Binder design against 7,8-dihydroneopterin aldolase from Deinococcus

Target sequence: MNSRVVLQGLEFFARHGVFAAETELGARFVVDAELHYPFADLNDDLSGAVNYAEAYALIAQLVTQERFDLIETLAARIARGLLAAHLPLQRVTVRVHKPAAPVAGIFRDIYAELTLDRETQSA

Starting minibinder sequence: QKLTPEQVYNKGRQYILLLAIYGKDYPFTKEEKNFYKYALKRLKKLKDEGDKEAIIILRILERIQ

Predicted complex (target, then binder):
């Protein structure tokens, strides 16, 4: 199964990070979410699809209304939340970008990426 | 080649955070100093055009320095 809907480049202002200055001053974060589920049997009907407006809202809530030290933790929370809220999903990939990370150097971006599969039932 | 406004904001925020965390005397390399000088020049132009994010970033920087 290779079908997915991608929410790409979701921009938020948030306060994630281990340093107090990060919580105080905030920065821009960007989220990508790949929503993997079958398209073959949708019959042009939203009931079998992932509602990407609802997926966006869940991501926005986690990014802006919770605070984490690590973008790895935020990525995991988003991935688990998307799987729990959207039964058709079989796999999600989440990227949390922190382009303003306080790492000295010249770079375009730093991000954490997590791919999480829906748990299959053990035989 | 030319940074987008978004990239300029991110570099401005990175610079502010580094100064706030490590102090205004942080030993940036020559390349980093040149890059932040370029980013600051771009932010000042955006501020003159009324860009609210550039205004905020430059105000924070003024308070730290």
């Amino acid at each position: 199964m290779n079908s997915r809907v991608v929410l790409q480049g979701l921009e938020f202002f948030a306060r994630h990070g281990v340093f107090a200055a990060e919580t105080e001053l905030g920065a821009r974060f960007v989220v990508d979410a790949e929503l993997h589920y079958p398209f073959a049997d949708l019959n042009d009907d939203l009931s079998g699809a992932v509602n990407y407006a609802e997926a966006y809202a869940l991501i926005a809530q986690l990014v802006t209304q919770e605070r984490f030290d690590l973008i790895e933790t935020l990525a995991a929370r988003i991935a688990r939340g998307l799987l729990a809220a959207h039964l058709p999903l079989q796999r999600v990939t989440v990227r949390v970008h922190k382009p303003a990370a306080p790492v000295a150097g010249i770079f375009r971006d730093i991000y954490a990426e997590l791919t999480l599969d829906r748990e299959t039932q053990s035989a | 080649q030319k940074l987008t406004p978004e990239q300029v904001y991110n570099k401005g925020r990175q610079y502010i955070l580094l100064l706030a965390i490590y102090g205004k005397d942080y030993p940036f390399t020559k390349e980093e100093k040149n890059f932040y000088k370029y980013a600051l020049k771009r932010l000042k132009k955006l501020k003159d055009e009324g860009d609210k994010e550039a205004i905020i970033i430059l105000r924070i920087l003024e308070r730290i320095q």

All structures and binding outcomes described here come from computation, and none has been measured.

Trial 1. What happens when the starting binder takes two replacements, I to D at position 16 and F to Y at position 35? Result: Predicted affinity is far lower. In the starting design, I16 on helix 1 grazes target L25, and F35 on helix 2 rests against target I106. The variant cannot be placed reliably on the target. Adding polarity beside these nonpolar residues may be unfavorable, but either replacement could be responsible. The starting sequence remains the working design.

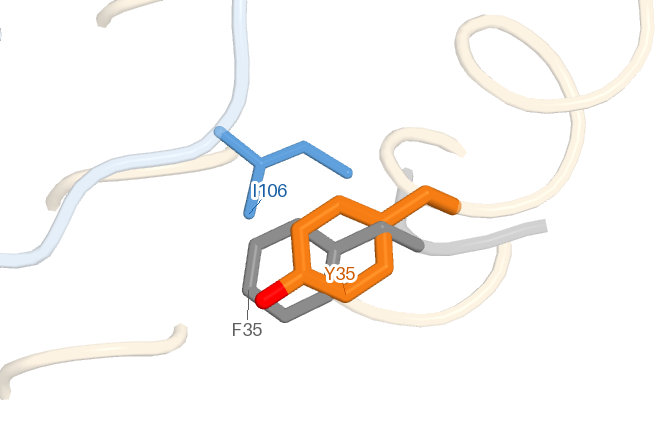
F to Y at binder position 35 beside target I106, with the old side chain gray, the new one orange and the target blue. The close-ups each come from a single predicted structure, whose polar contacts are dashed; the text follows the consensus of the predictions, so the two can differ.

Trial 2. How does the binder fare with E to N at position 6, Y to E at position 9 and I to W at position 21? Result: It has much lower predicted affinity and is set aside. Beforehand, binder E6 lies near the like-charged target E11, binder Y9 brushes target R28, and binder I21 fits against target F19 and P102. No dependable bound structure emerges afterward. Tryptophan may be too bulky for that spot, though its effect is not isolated.

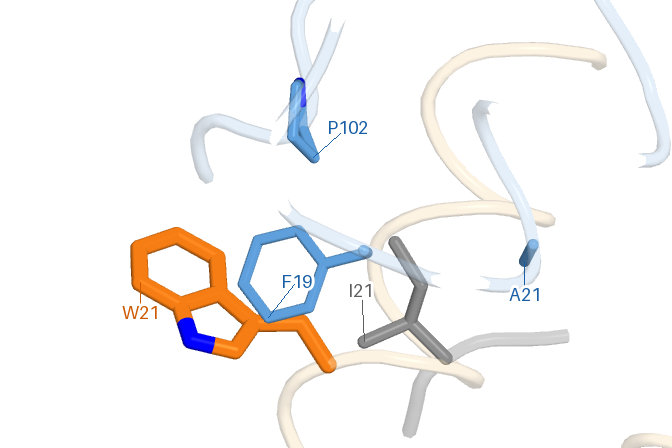
I to W at binder position 21, with target F19, A21 and P102.

Trial 3. What follows from N to D at position 10 and E to Q at position 53? Result: Predicted affinity is higher, and both replacements enter the working design. On helix 1, D10 keeps the asparagine's contact with target P99 and adds a salt bridge to target R28. Binder K11 gains a hydrogen bond to the backbone of target P99, and binder R13 meets target A27. Position 53, on helix 3, makes no lasting contact before or after, so the new charge pair is the likelier cause.

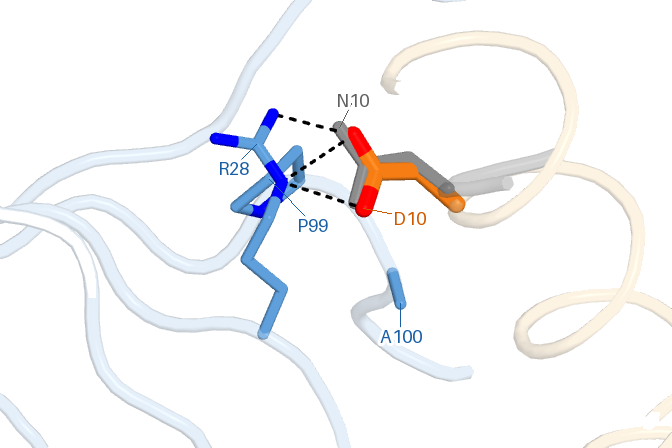
N to D at binder position 10, with target R28, P99 and A100.

Trial 4. What is the effect of K to L at position 11 with Q to Y at position 14? Result: Predicted affinity is far lower, so neither is kept. Binder K11 hydrogen-bonds to the target backbone at P99 and F107. Binder Q14 does so at target V103 and G105 while lying against A100 and F107. The variant has no trustworthy placement. Leucine's side chain cannot hydrogen-bond and tyrosine cannot mimic an amide, so the pair probably disrupts the hold on this target loop.

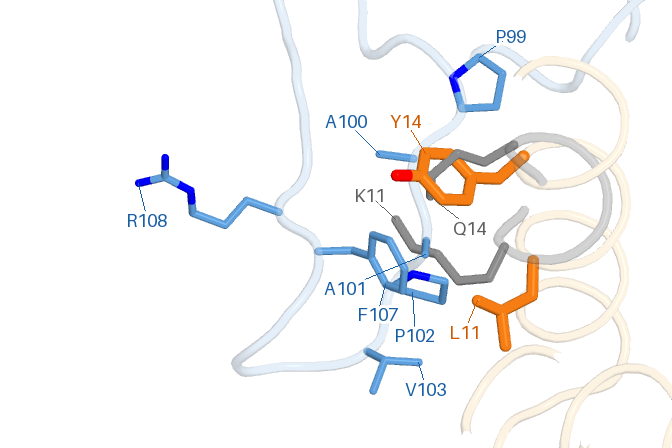
Q to Y at binder position 14 and K to L at position 11, with target P99 through V103, F107 and R108.

Trial 5. How does the design respond to E to F at position 6 and A to Y at position 20? Result: The variant is dropped, with much lower predicted affinity. Both helix 1 positions turn glancing contacts into fuller ones, F6 with target E11 and R28, and Y20 with target A21 and L25. However, binder K11 loses its bond to target P99. The rings may shift the helix, though the contacts do not clearly explain so large a loss.

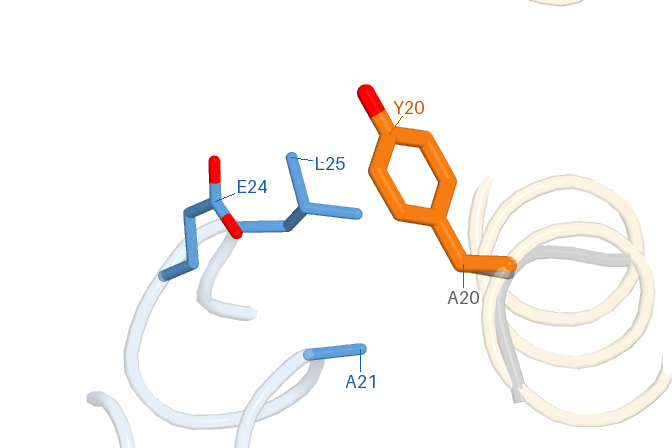
A to Y at binder position 20, with target A21, E24 and L25.

Trial 6. What do K to E at position 11 and F to M at position 35 do? Result: They leave predicted affinity far lower, and the working design stands. Binder M35 still meets target I106, but binder E11 loses the lysine's backbone bonds and finds no stable partner. Binder Q14 trades its bond to target G105 for one to A101 and leaves F107. Lysine can donate hydrogen bonds to backbone carbonyls and charged glutamate cannot, which plausibly contributes.

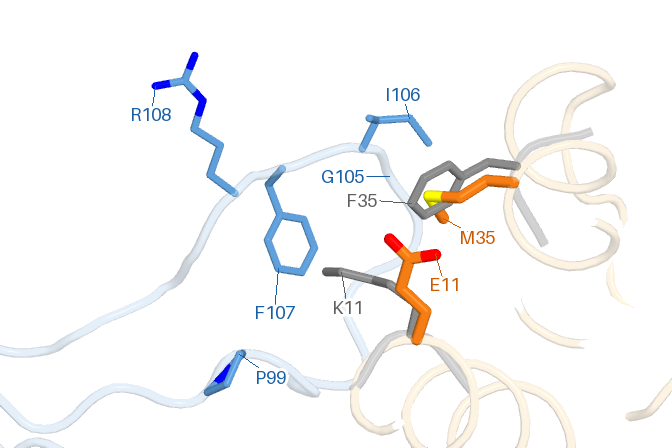
K to E at binder position 11 and F to M at position 35, with target P99 and G105 through R108.

Trial 7. What comes of E to N at position 6 together with I to F at position 60? Result: The pair gives higher predicted affinity and joins the working design. Binder E6 only skimmed target E11 and R28, whereas N6 hydrogen-bonds to the former and lies against the latter. On helix 3, F60 extends a marginal contact with target L25 across A21, E24 and L25. Binder R63 gains a salt bridge to target E24, binder Y36 bonds to the backbone of target G105, and binder R13 exchanges contact with target F13 for L25. Relief of charge repulsion and broader packing may both help. The N6 replacement also appeared in trial 2, suggesting that its companions caused that loss.

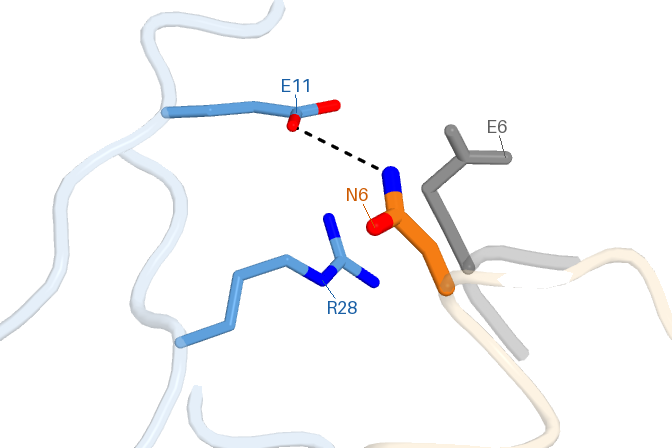
E to N at binder position 6, with target E11 and R28.

Trial 8. What happens with D to W at position 10 and I to F at position 21? Result: Predicted affinity is much lower, and both are discarded. Binder D10 pairs with target R28 and sits against P99 and A100, while binder I21 meets target F19 and P102. The variant's bound position is uncertain. Losing the negative charge, crowding the interface with rings, or both could account for this.

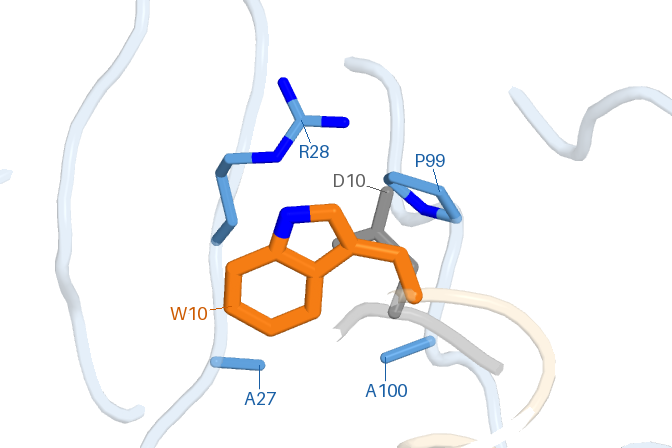
D to W at binder position 10, with target A27, R28, P99 and A100.

Trial 9. How do K to R at position 11, R to T at position 13 and Y to F at position 15 affect the binder? Result: Predicted affinity is about the same, so the working design stays. Binder R11 keeps the backbone bond to target P99 but loses that to F107. Binder T13 touches target A100, giving up arginine's backbone bonds to L25 and G26 and its contacts with L25 and A27. Position 15 stays clear of the target, and binder L17 gains target P102. These gains and losses may offset one another.

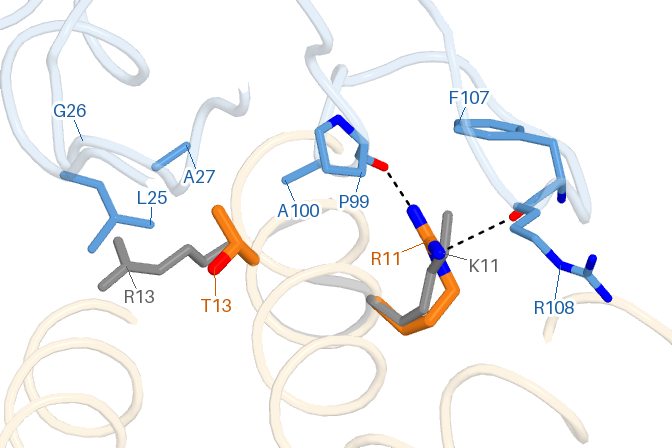
R to T at binder position 13 and K to R at position 11, with target L25 through A27, P99, A100 and F107.

Trial 10. What if K to R at position 11 comes with I to A at position 56? Result: There is little change in predicted affinity, and neither is adopted. Here binder R11 retains the backbone bonds to target P99 and F107, consistent with arginine being a donor like lysine. Position 56, on helix 3, has no persistent target contact in either form. Binder L17 gains target P102, while binder R13 loses its bond to target L25.

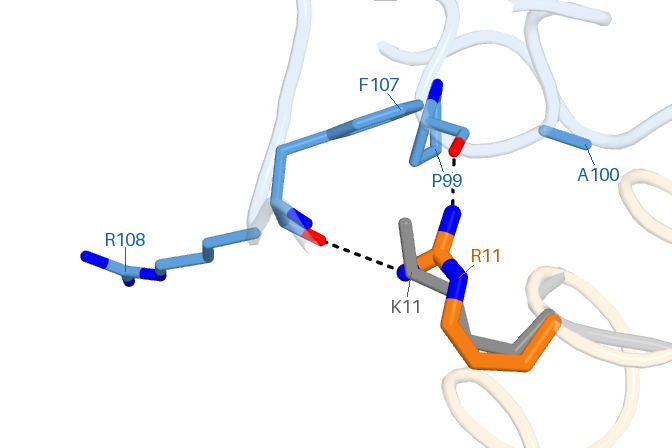
K to R at binder position 11, with target P99, A100, F107 and R108.

Trial 11. What does K to R at position 11 do alongside L to I at position 18? Result: Predicted affinity holds roughly level, leaving the working design as it is. Binder R11 bonds to target P99 but not F107. On helix 1, I18 keeps leucine's contacts with target P102 and A104 but misses V103, and binder F60 leaves target A21. These conservative replacements seem to preserve enough of the original chemistry.

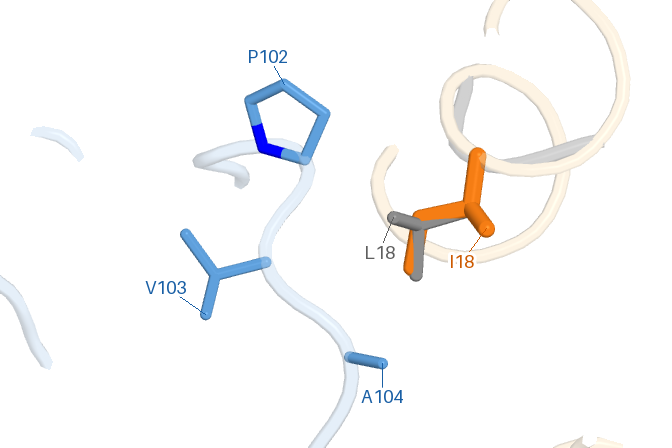
L to I at binder position 18, with target P102, V103 and A104.

Trial 12. What is the outcome of D to Q at position 10, Y to F at position 26 and F to L at position 35? Result: Predicted affinity is far lower, and none is retained. Binder F26, in a loop, still meets target A104, and binder L35 still meets target I106, now joined by binder E32. Binder Q10 keeps target P99 but loses A100 and the R28 salt bridge. Also gone are the bonds from binder N6 to target E11 and from binder K11 to target P99, and binder Q14's contact with target A100. Removing the charge may loosen this whole stretch of helix 1.

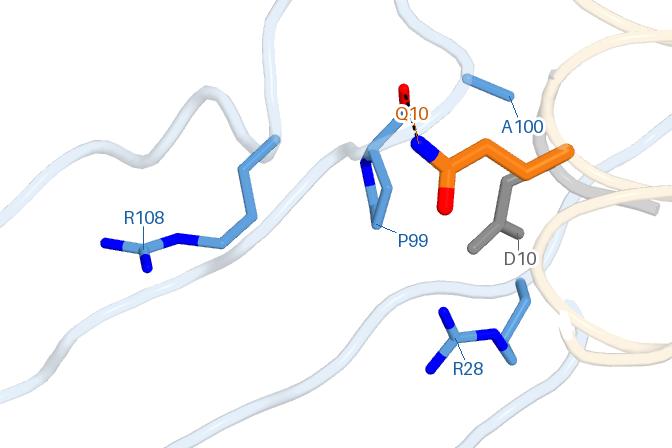
D to Q at binder position 10, with target R28, P99, A100 and R108.

Trial 13. How does the binder do with D to L at position 10, I to F at position 21 and Y to I at position 36? Result: Its predicted affinity is much lower, and the variant is rejected. No reliable complex is obtained. Leucine cannot reproduce binder D10's salt bridge to target R28, and isoleucine lacks the hydroxyl available to binder Y36 for bonding to target G105. Phenylalanine may also fit poorly against target F19 and P102, but as in trial 8 it is confounded with the loss of D10.

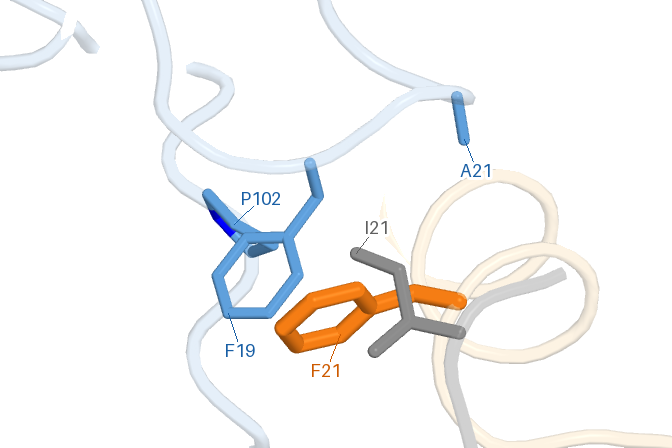
I to F at binder position 21, with target F19, A21 and P102.

Trial 14. What follows from K to R at position 11, Y to F at position 36 and R to K at position 63? Result: Predicted affinity is essentially unchanged, and the working design is retained. Binder R11 bonds only to target P99, and binder K63 preserves the salt bridge to target E24. Binder L17 gains target P102 as binder F60 loses target A21. On helix 2, F36 merely grazes target G105, suggesting that tyrosine's hydrogen bond there is dispensable.

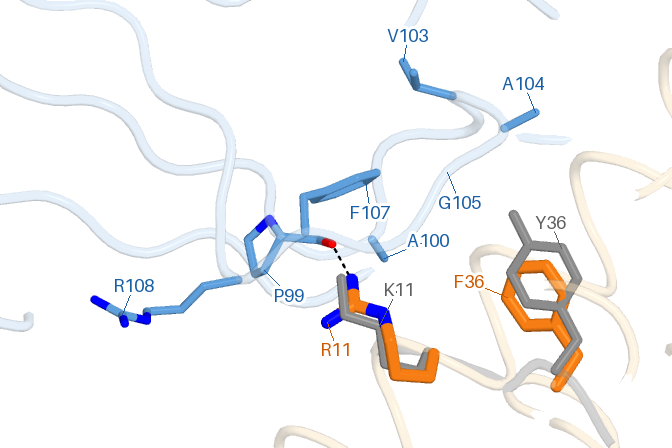
K to R at binder position 11 and Y to F at position 36, with target residues including P99, G105 and F107.

Trial 15. What happens with D to A at position 10 and F to Q at position 60? Result: Far lower predicted affinity rules the pair out. Binder A10 touches target P99 but loses R28 and A100, while binder Q60 keeps only a faint contact with target L25. Binder K11 loses its bond to target P99, and binder R13 leaves target L25 and picks up A100. Both sites probably suffer, although their shares cannot be separated.

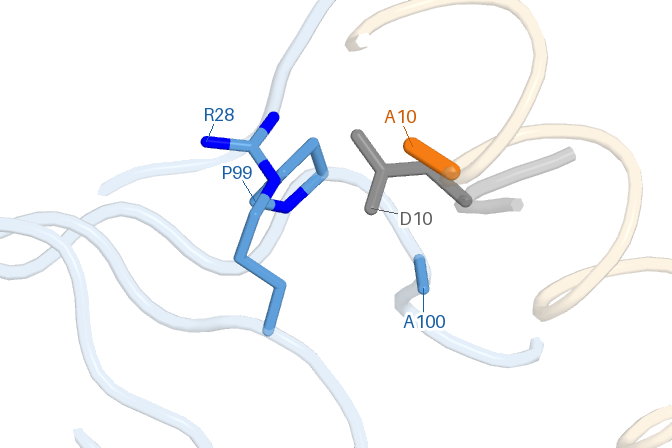
D to A at binder position 10, with target R28, P99 and A100.

Trial 16. What is the effect of D to G at position 10 and E to R at position 32? Result: Predicted affinity is much lower, so neither is carried forward. In the working design, D10 pairs with target R28, and E32 on helix 2 lies against target G105 and bonds to its backbone. The variant cannot be positioned with confidence. Glycine removes the charge and tends to destabilize helices, while arginine is unlikely to reproduce glutamate's hydrogen bond.

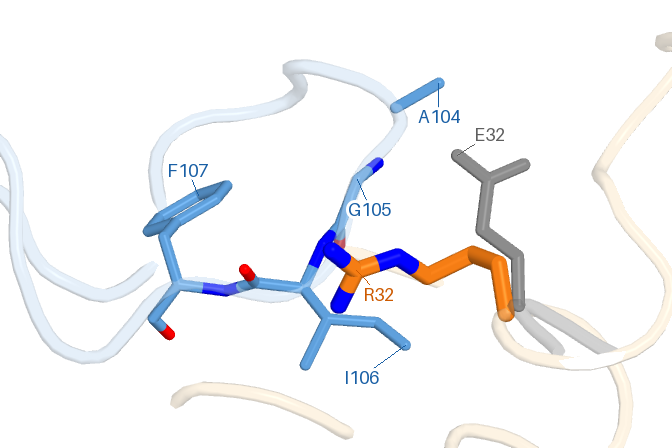
E to R at binder position 32, with the variant laid onto the earlier design's pose beside target A104 through F107.

Trial 17. How do E to G at position 31 and F to W at position 35 play out? Result: Predicted affinity is lower, and the working design stays. Both helix 2 positions keep their contact with target I106, marginal for position 31 and close for position 35. Binder K11, however, loses its bond to target P99. A larger ring or a more flexible helix might alter how the binder sits, but the local contacts offer no explanation.

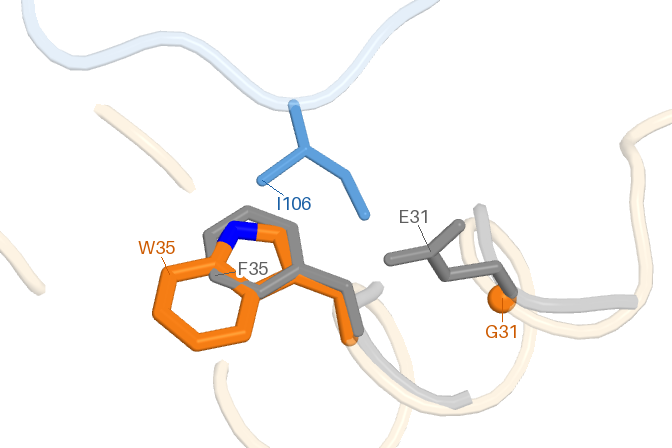
F to W at binder position 35 and E to G at position 31, with target I106.

Trial 18. What comes of R to T at position 13, Y to F at position 15 and L to I at position 18? Result: Predicted affinity is higher, and all three pass into the working design. Binder T13 exchanges arginine's contacts with target L25, G26 and A27 for A100. Binder F15 now brushes target G105, which loses its bond from binder Y36. Binder I18 keeps target P102, V103 and A104. These contacts do not readily explain the gain. Each replacement appeared in trial 9 or 11 alongside arginine at position 11, so the benefit may depend on combining them or on keeping lysine.

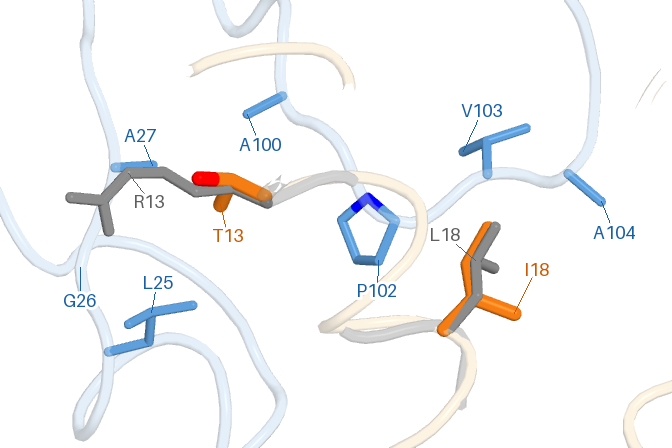
R to T at binder position 13 and L to I at position 18, with target L25 through A27, A100 and P102 through A104.

Trial 19. What do D to M at position 10 and F to V at position 35 do? Result: The variant has lower predicted affinity and is not kept. Binder V35 still meets target I106, while binder M10 retains target P99 but loses A100 and the R28 salt bridge. Binder K11 again loses its bond to target P99. Binder N6 gains a hydrogen bond to target R28, which may partly compensate.

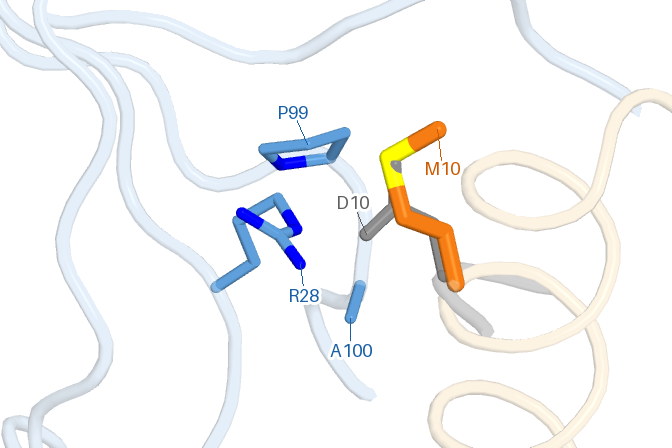
D to M at binder position 10, with target R28, P99 and A100.

The best design overall comes from trial 18 and also carries the replacements from trials 3 and 7. Its interface is modelled with confidence, and its predicted affinity is far higher than that of the start.

Final sequence: QKLTPNQVYDKGTQFILILAIYGKDYPFTKEEKNFYKYALKRLKKLKDEGDKQAIIILRFLERIQ

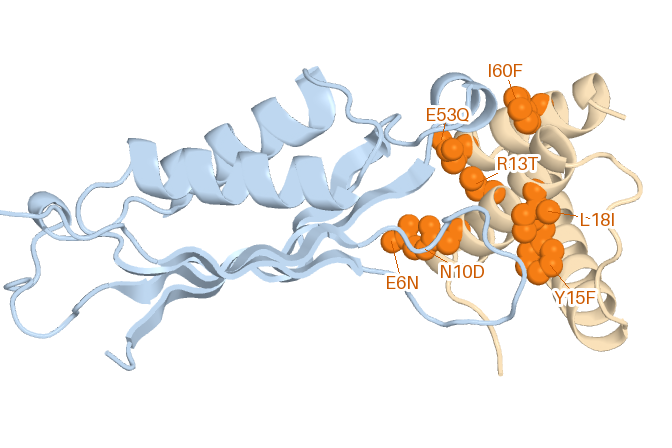
The whole final complex, with the target pale blue, the binder pale orange and side chains that differ from the start as orange spheres.

The predictions favor a binder whose helix 1 offers polar partners to the target's strand residues and its loop from P99 to F107. That means a neutral amide at position 6 beside target E11, aspartate at 10 facing target R28, and lysine or arginine at 11 with glutamine at 14 to bond to the loop's backbone. The bond from position 11 to target P99 is missing in every reliably placed variant with lower predicted affinity.

Around these, the predictions favor threonine at binder position 13 against target A100, leucine at 17 against target A21, E22 and L25, and branched nonpolar side chains at 18 and 21 around target P102. The best design also sets an aromatic ring at 26 against target A104, glutamate at 32 against target G105 and phenylalanine at 35 against target I106. Its helix 3 supplies Q53 beside target F13, phenylalanine at 60 over target E24 and L25, and a positive charge at 63 for target E24.

The predictions disfavor removing the charge at binder position 10, placing leucine or glutamate at 11, adding rings at 14, 20 or 21, and replacing phenylalanine at 35 or 60. Because every trial combines replacements, these preferences are inferences, best supported where they recur, as at positions 10, 11 and 35.